Biochemist: The target is an HTH marR-type domain-containing protein: MPSPTPPRRPDDLVQLLTRAVRLAARRLQGVLEAEGCSLDAWRVLASLSDGEGHHMTGLAEAAFLPPPTLTKLVDQLVDQNLVHRRVDPFDRRRILAHLTPRGQEYWRRVDRAVRAGRPSLGDGDDDLLRSLLHRLAATLEDPARV

The starting design is a 92-residue minibinder: GKYKEKNISFFDWLNDELMEILDEIEEELLELAKNGKYDEVKEILDEVASEVFEAYLEDIKEYYGDNFDLEELKEELIERYIEFLKEEIEEQ

Where do they meet?

Structural biologist: The binder's second helix, helped by its third and fourth, lies across the target's helical residues Met56, Thr57, Pro67, Pro68, Thr71, Val74 and Asp75. It also reaches the target's strand residues Arg85 and Ile95, and a positively charged loop carrying Arg92, Arg93 and Arg94. All the structures and outcomes here are computed, not measured.

Biochemist: Binder Met19 rests against target Arg93 and Arg94, while Val48, in the third helix, has no steady contact. Is Met19Trp with Val48Glu predicted to let the binder engage more strongly?

Structural biologist: No, less strongly, and the model finds no reliable placement. Tryptophan may crowd the loop, or glutamate may disturb the binder's fold, but the two effects can't be separated.

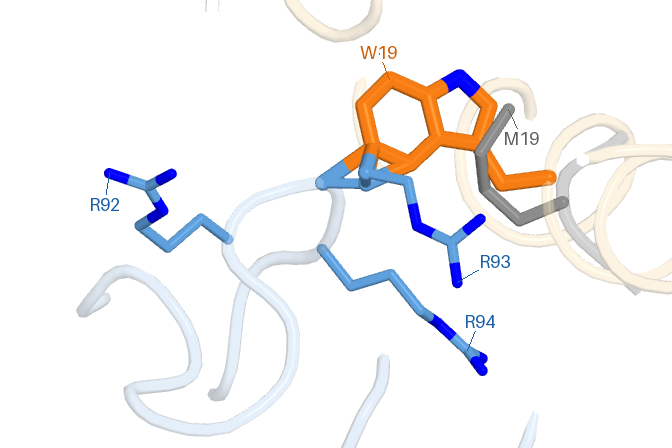
Met19Trp, with the old side chain in gray, the new one in orange, and target Arg92, Arg93 and Arg94 in blue. These views use one predicted model apiece and draw its polar contacts as dashes; only those that persist from model to model count as bonds in the text.

Biochemist: Binder Ser9 touches target Thr71 and Val74 and hydrogen-bonds to Asp75, while Phe84, in the fourth helix, meets target Arg93. Is predicted binding gained or reduced with Ser9Asn and Phe84Asp?

Structural biologist: Reduced relative to the start, with no dependable structure. Asparagine may fit poorly, or the lost aromatic packing may matter.

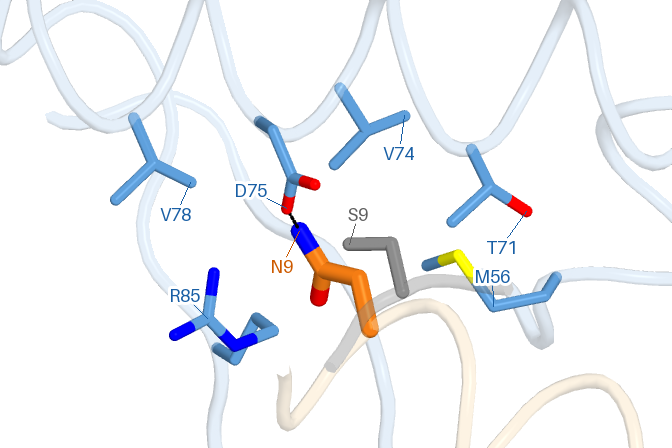
Ser9Asn near target Thr71, Val74, Asp75 and Arg85.

Biochemist: Would you expect Ser9Tyr alone, at that same spot beside target Asp75, to loosen the starting design's hold?

Structural biologist: Yes, the predicted hold loosens, and the binder's position becomes uncertain. A space that suits serine is probably too tight for a ring.

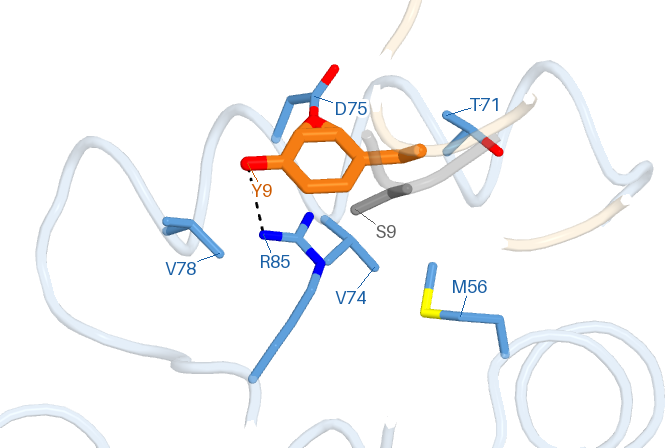
Ser9Tyr beside target Thr71, Val74 and Asp75.

Biochemist: Binder Phe10 lies against target Pro67, Pro68 and Thr71. With Phe10Gln, is modelled binding tightened or loosened?

Structural biologist: Loosened, by the look of the prediction, which gives no clear arrangement. Proline rings offer a good surface for an aromatic side chain, and polar glutamine likely covers it poorly.

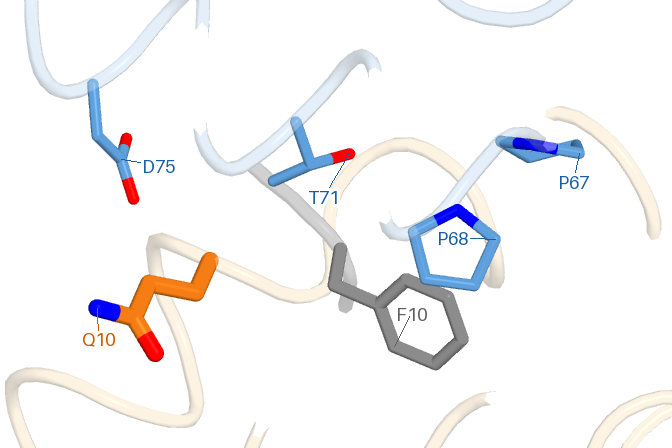
Phe10Gln near target Pro67, Pro68 and Thr71.

Biochemist: Will Ser9Asp, replacing the hydroxyl that bonds to target Asp75, give stronger predicted engagement?

Structural biologist: No, weaker than the start, and the model can't place the binder with confidence. Putting one carboxylate next to another probably causes repulsion.

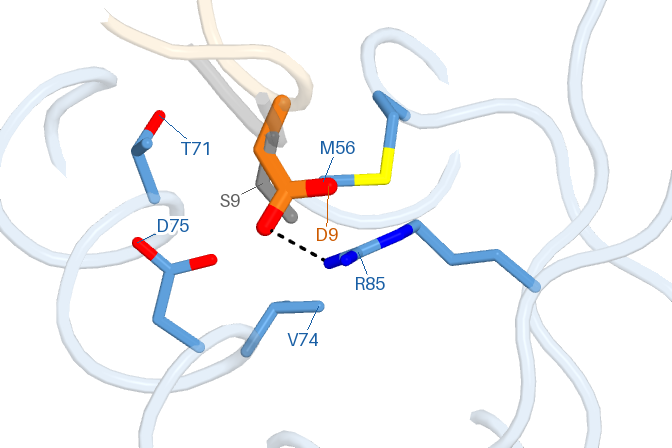
Ser9Asp with target Thr71, Val74, Asp75 and Arg85.

Biochemist: Binder Trp13 spans target Met56, Thr57, Pro67 and Thr71. Is computed binding gained or reduced with Trp13Ser?

Structural biologist: Reduced, and no convincing complex emerges. Serine is presumably too small to fill the space the indole ring occupies.

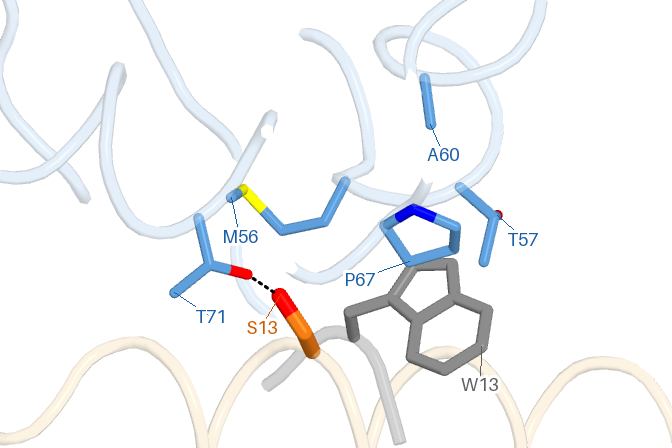
Trp13Ser among target Met56, Thr57, Pro67 and Thr71.

Biochemist: Binder Glu17 leans on target Thr57. Would you expect Glu17Leu to loosen the hold?

Structural biologist: Yes, it is predicted to loosen, leaving the placement unresolved. That modest contact doesn't explain why.

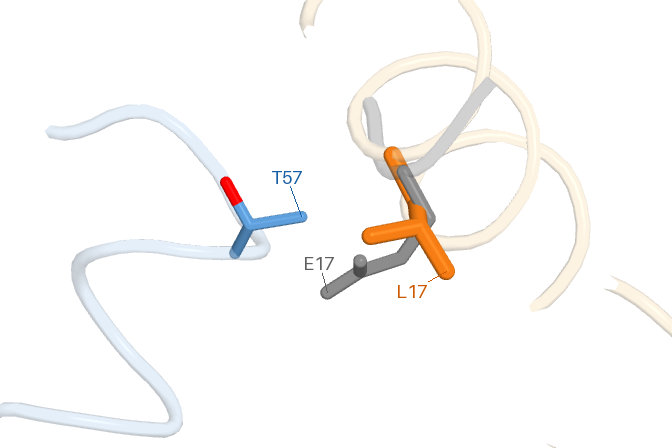
Glu17Leu beside target Thr57.

Biochemist: Binder Asp59, in the third helix, touches target Pro67 and Pro68. With Asp59Glu plus Ser9Trp, beside target Asp75, is modelled binding tightened or loosened?

Structural biologist: Loosened, it appears, with no trustworthy contacts to inspect. Crowding by tryptophan is plausible, though the longer acid could contribute. The start remains the best design so far.

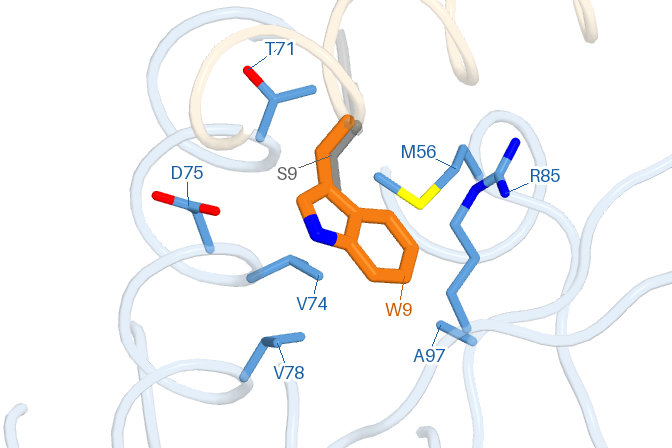
Ser9Trp near target Thr71, Val74, Asp75 and Arg85.

Biochemist: Will Met19Ile, where methionine meets target Arg93 and Arg94, let the binder engage more strongly in the model?

Structural biologist: Yes, more strongly, making this the best design so far. Isoleucine touches the same arginines, although binder Arg80 loses its hydrogen bond to the backbone of target Arg93. A compact, less flexible side chain may sit better against the arginines' hydrocarbon stems.

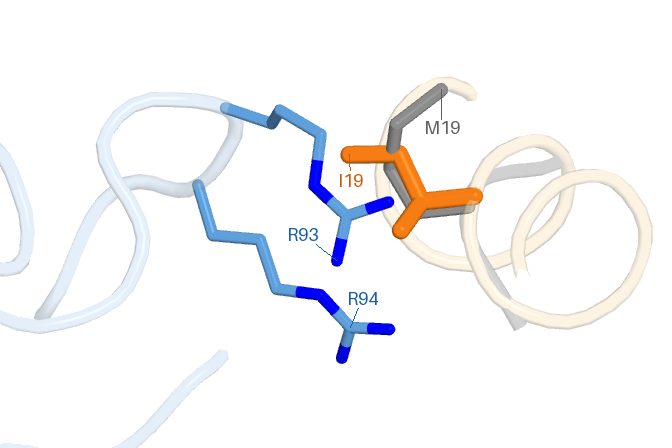
Met19Ile beside target Arg93 and Arg94.

Biochemist: Then Ile19 carries forward, against those arginines. Binder Ile8 only grazes target Asp75 and Arg85. Is predicted binding gained or reduced with Ile8Trp and Ile19Phe?

Structural biologist: Greatly reduced, and the binder has no well-defined position. Either ring could be too bulky, so neither takes the blame alone.

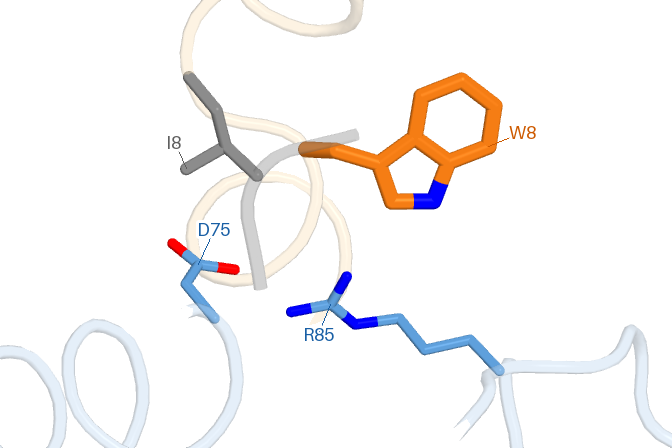
Ile8Trp near target Asp75 and Arg85.

Biochemist: In the Ile19 design, binder Ser9 touches target Thr71 and Val74 and hydrogen-bonds to Asp75 and Arg85. Would you expect Ser9Trp by itself to loosen the hold?

Structural biologist: Yes, the predicted hold loosens sharply, with no reliable docking. Tryptophan removes the hydroxyl and probably cannot fit where the chains approach so closely.

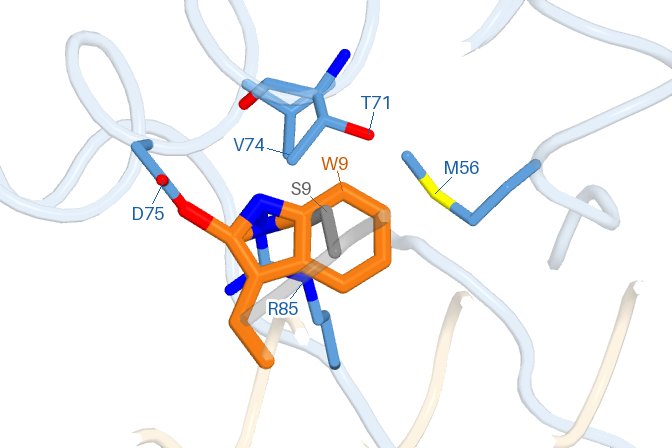
Ser9Trp with target Met56, Thr71, Val74, Asp75 and Arg85.

Biochemist: Binder Asp12 forms a salt bridge with target Arg85 and touches Ile95. With Asp12Tyr, is modelled binding tightened or loosened?

Structural biologist: Tightened, by the look of the prediction. Tyrosine gives up the salt bridge but stays against target Ile95, and binder Arg80 regains its bond to the target's Arg93 backbone. Broader nonpolar packing may outweigh the charge pair. Tyr12 joins Ile19 in the best design so far.

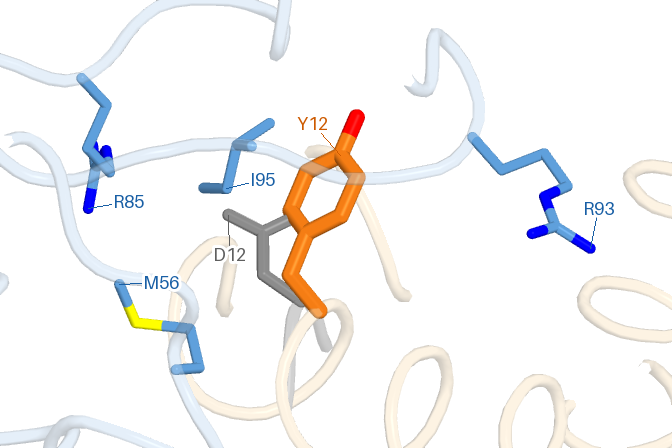
Asp12Tyr near target Met56, Arg85, Arg93 and Ile95.

Biochemist: Binder Trp13 now contacts target Met56, Thr57 and Pro67. Is Trp13Tyr expected to let it engage more strongly?

Structural biologist: No, about as strongly in the model. Tyrosine covers those residues and target Thr71, while binder Phe10 loses touch with target Pro68. Another large aromatic seems able to do the job, but Trp13 stays.

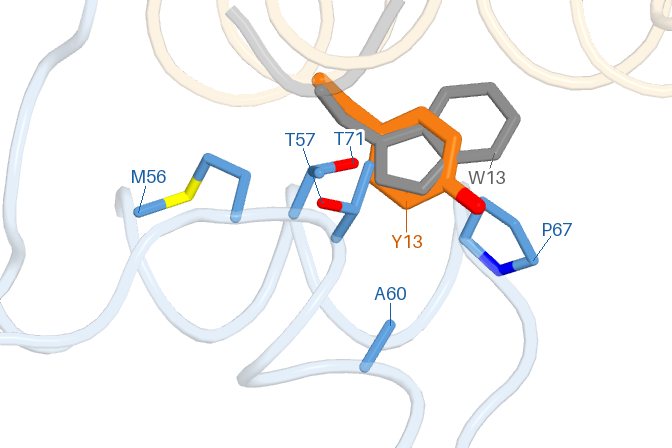
Trp13Tyr among target Met56, Thr57, Pro67 and Thr71.

Biochemist: Binder Asp16 sits against target Thr57 and hydrogen-bonds to the backbone of Met56 and Thr57. Is computed binding gained or reduced with Asp16Leu?

Structural biologist: Reduced by a wide margin, with no credible arrangement. The carboxylate probably caps exposed backbone amides at the start of a target helix. Leucine would cover them without supplying a hydrogen-bond partner.

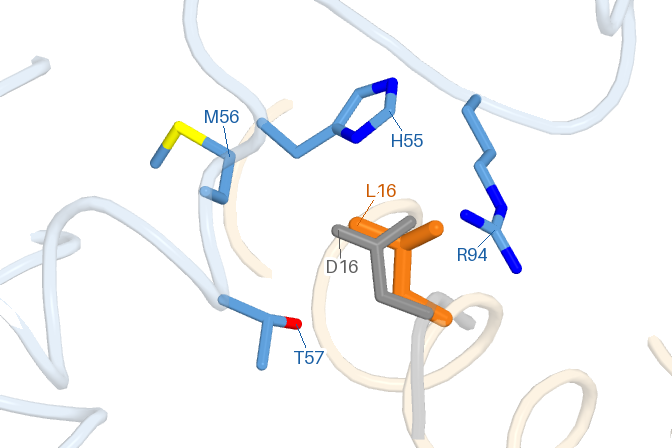
Asp16Leu near target His55, Met56, Thr57 and Arg94.

Biochemist: Binder Tyr12 rests on target Ile95, and binder Asp23 pairs with target Arg93 and Arg94. Would you expect Tyr12Val with Asp23Trp to loosen the hold?

Structural biologist: Yes, it loosens in the prediction. Valine touches target Met56 and Ile95, but tryptophan merely brushes Arg93. Hydrogen bonds from binder Asp16 and Arg80 to the target backbone, at Thr57 and Arg93 respectively, also disappear. The lost salt bridges are a plausible cause, though so is the missing tyrosine ring.

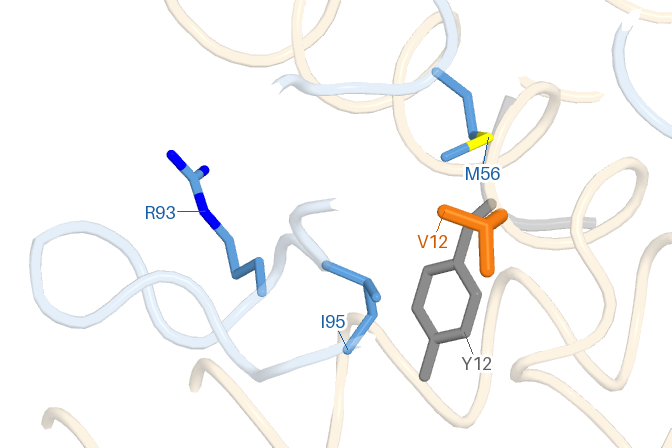
Tyr12Val near target Met56, Arg93 and Ile95.

Biochemist: With Tyr12 and Ile19 in place, binder Glu17 still touches target Thr57. Does Glu17Leu tighten or loosen predicted binding here?

Structural biologist: Seemingly neither, so it isn't kept. Leucine maintains that contact. Binder Glu20 gains a hydrogen bond to target Thr57, and target Arg94 picks up contact with binder Asp16 while losing its salt bridge to binder Asp23. The same change hurts the starting design, so its effect apparently depends on the surroundings.

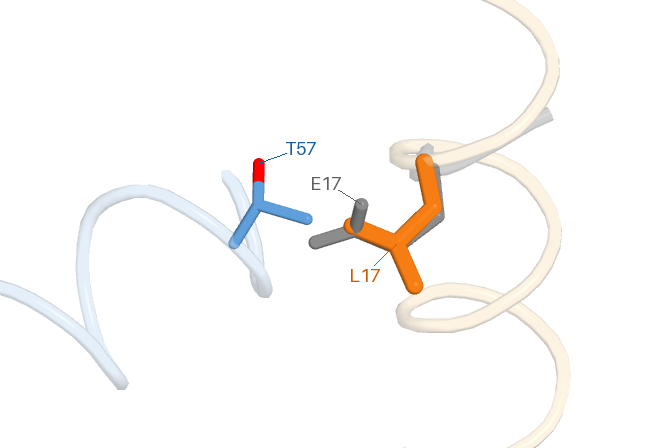
Glu17Leu next to target Thr57.

Biochemist: Binder Tyr63, in the third helix, touches target Pro68 and Lys72 and hydrogen-bonds to Asp75. Will Tyr63Val together with Glu17Lys, beside target Thr57, give stronger modelled engagement?

Structural biologist: Yes, far stronger in the prediction, and both changes carry forward. Lysine still meets target Thr57, while valine keeps only Pro68. Binder Asp59 gains contact with target Pro67, and binder Glu20 and Asp23 lose salt bridges to target Arg94. The smaller valine might let its helix settle against the prolines, but the contacts don't explain so large a gain, and neither change can be credited separately.

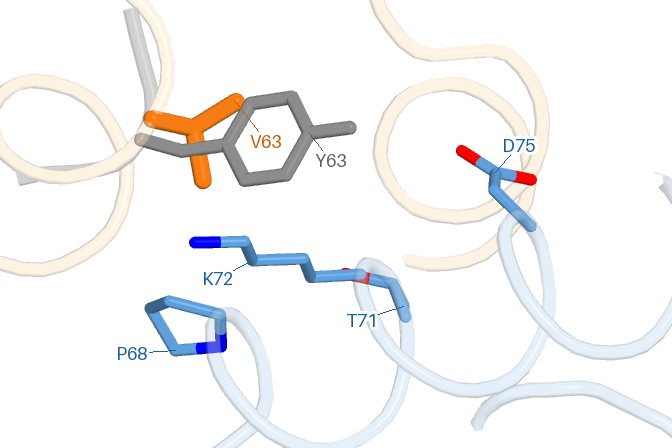
Tyr63Val near target Pro68, Thr71, Lys72 and Asp75.

Biochemist: In that design, binder Phe10 still covers target Pro67, Pro68 and Thr71. Is predicted binding gained or reduced with Phe10Pro?

Structural biologist: Severely reduced, and the model no longer settles on a complex. Proline removes the aromatic surface and may also distort the binder's helix.

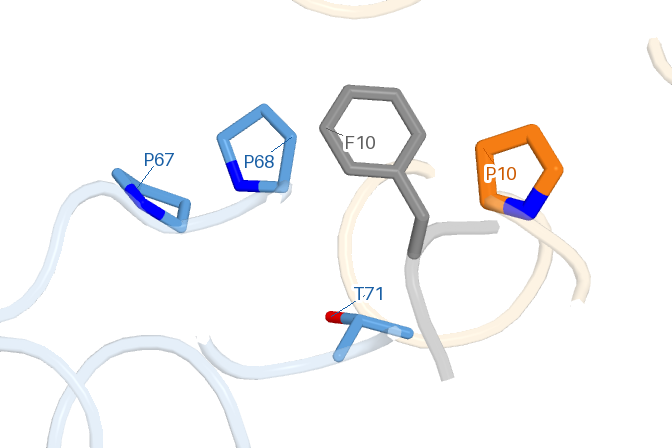
Phe10Pro beside target Pro67, Pro68 and Thr71.

Biochemist: Which design is best overall?

Structural biologist: The one carrying Asp12Tyr, Glu17Lys, Met19Ile and Tyr63Val. It is predicted to bind far better than the start, with a confidently modelled interface. Its sequence is: GKYKEKNISFFYWLNDKLIEILDEIEEELLELAKNGKYDEVKEILDEVASEVFEAYLEDIKEVYGDNFDLEELKEELIERYIEFLKEEIEEQ

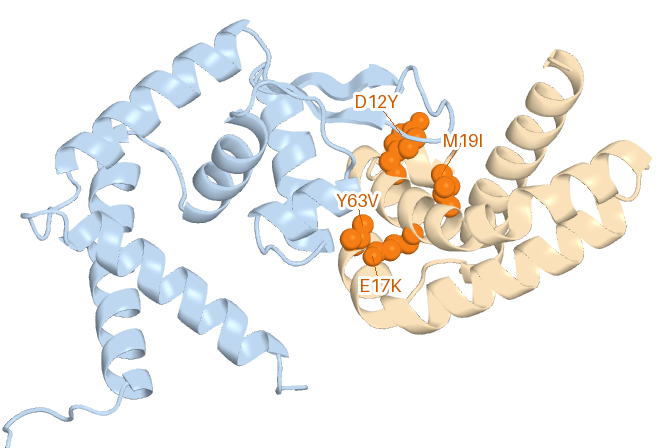
The whole final complex, with the target in pale blue, the binder in pale orange, and the side chains from Asp12Tyr, Glu17Lys, Met19Ile and Tyr63Val as orange spheres.

Biochemist: So what does this target want from a binder?

Structural biologist: The predictions favor a helix that combines small polar anchors with aromatic packing. The anchors are binder Ser9, fitted against target Asp75 and Arg85, and binder Asp16, bonded to the target backbone at Met56 and Thr57. The rings are Phe10 over the target's prolines, tryptophan or tyrosine at position 13 against target Met56 and Thr57, and Tyr12 on target Ile95.

At the target's arginine loop, they favor isoleucine at binder position 19. The best design also keeps acids around that loop: binder Asp23 and Glu26 pair with target Arg93, and binder Glu87, Glu88 and Glu91 with target Arg92, though none is examined alone. Binder Lys17 and Val63 are favored as a pair.

The predictions argue against bulk or negative charge at binder position 9, removing the ring at 10 or 13, and a nonpolar replacement for Asp16. Aromatics at 19 and tryptophan at 23 also look unpromising, but that evidence comes only from paired changes.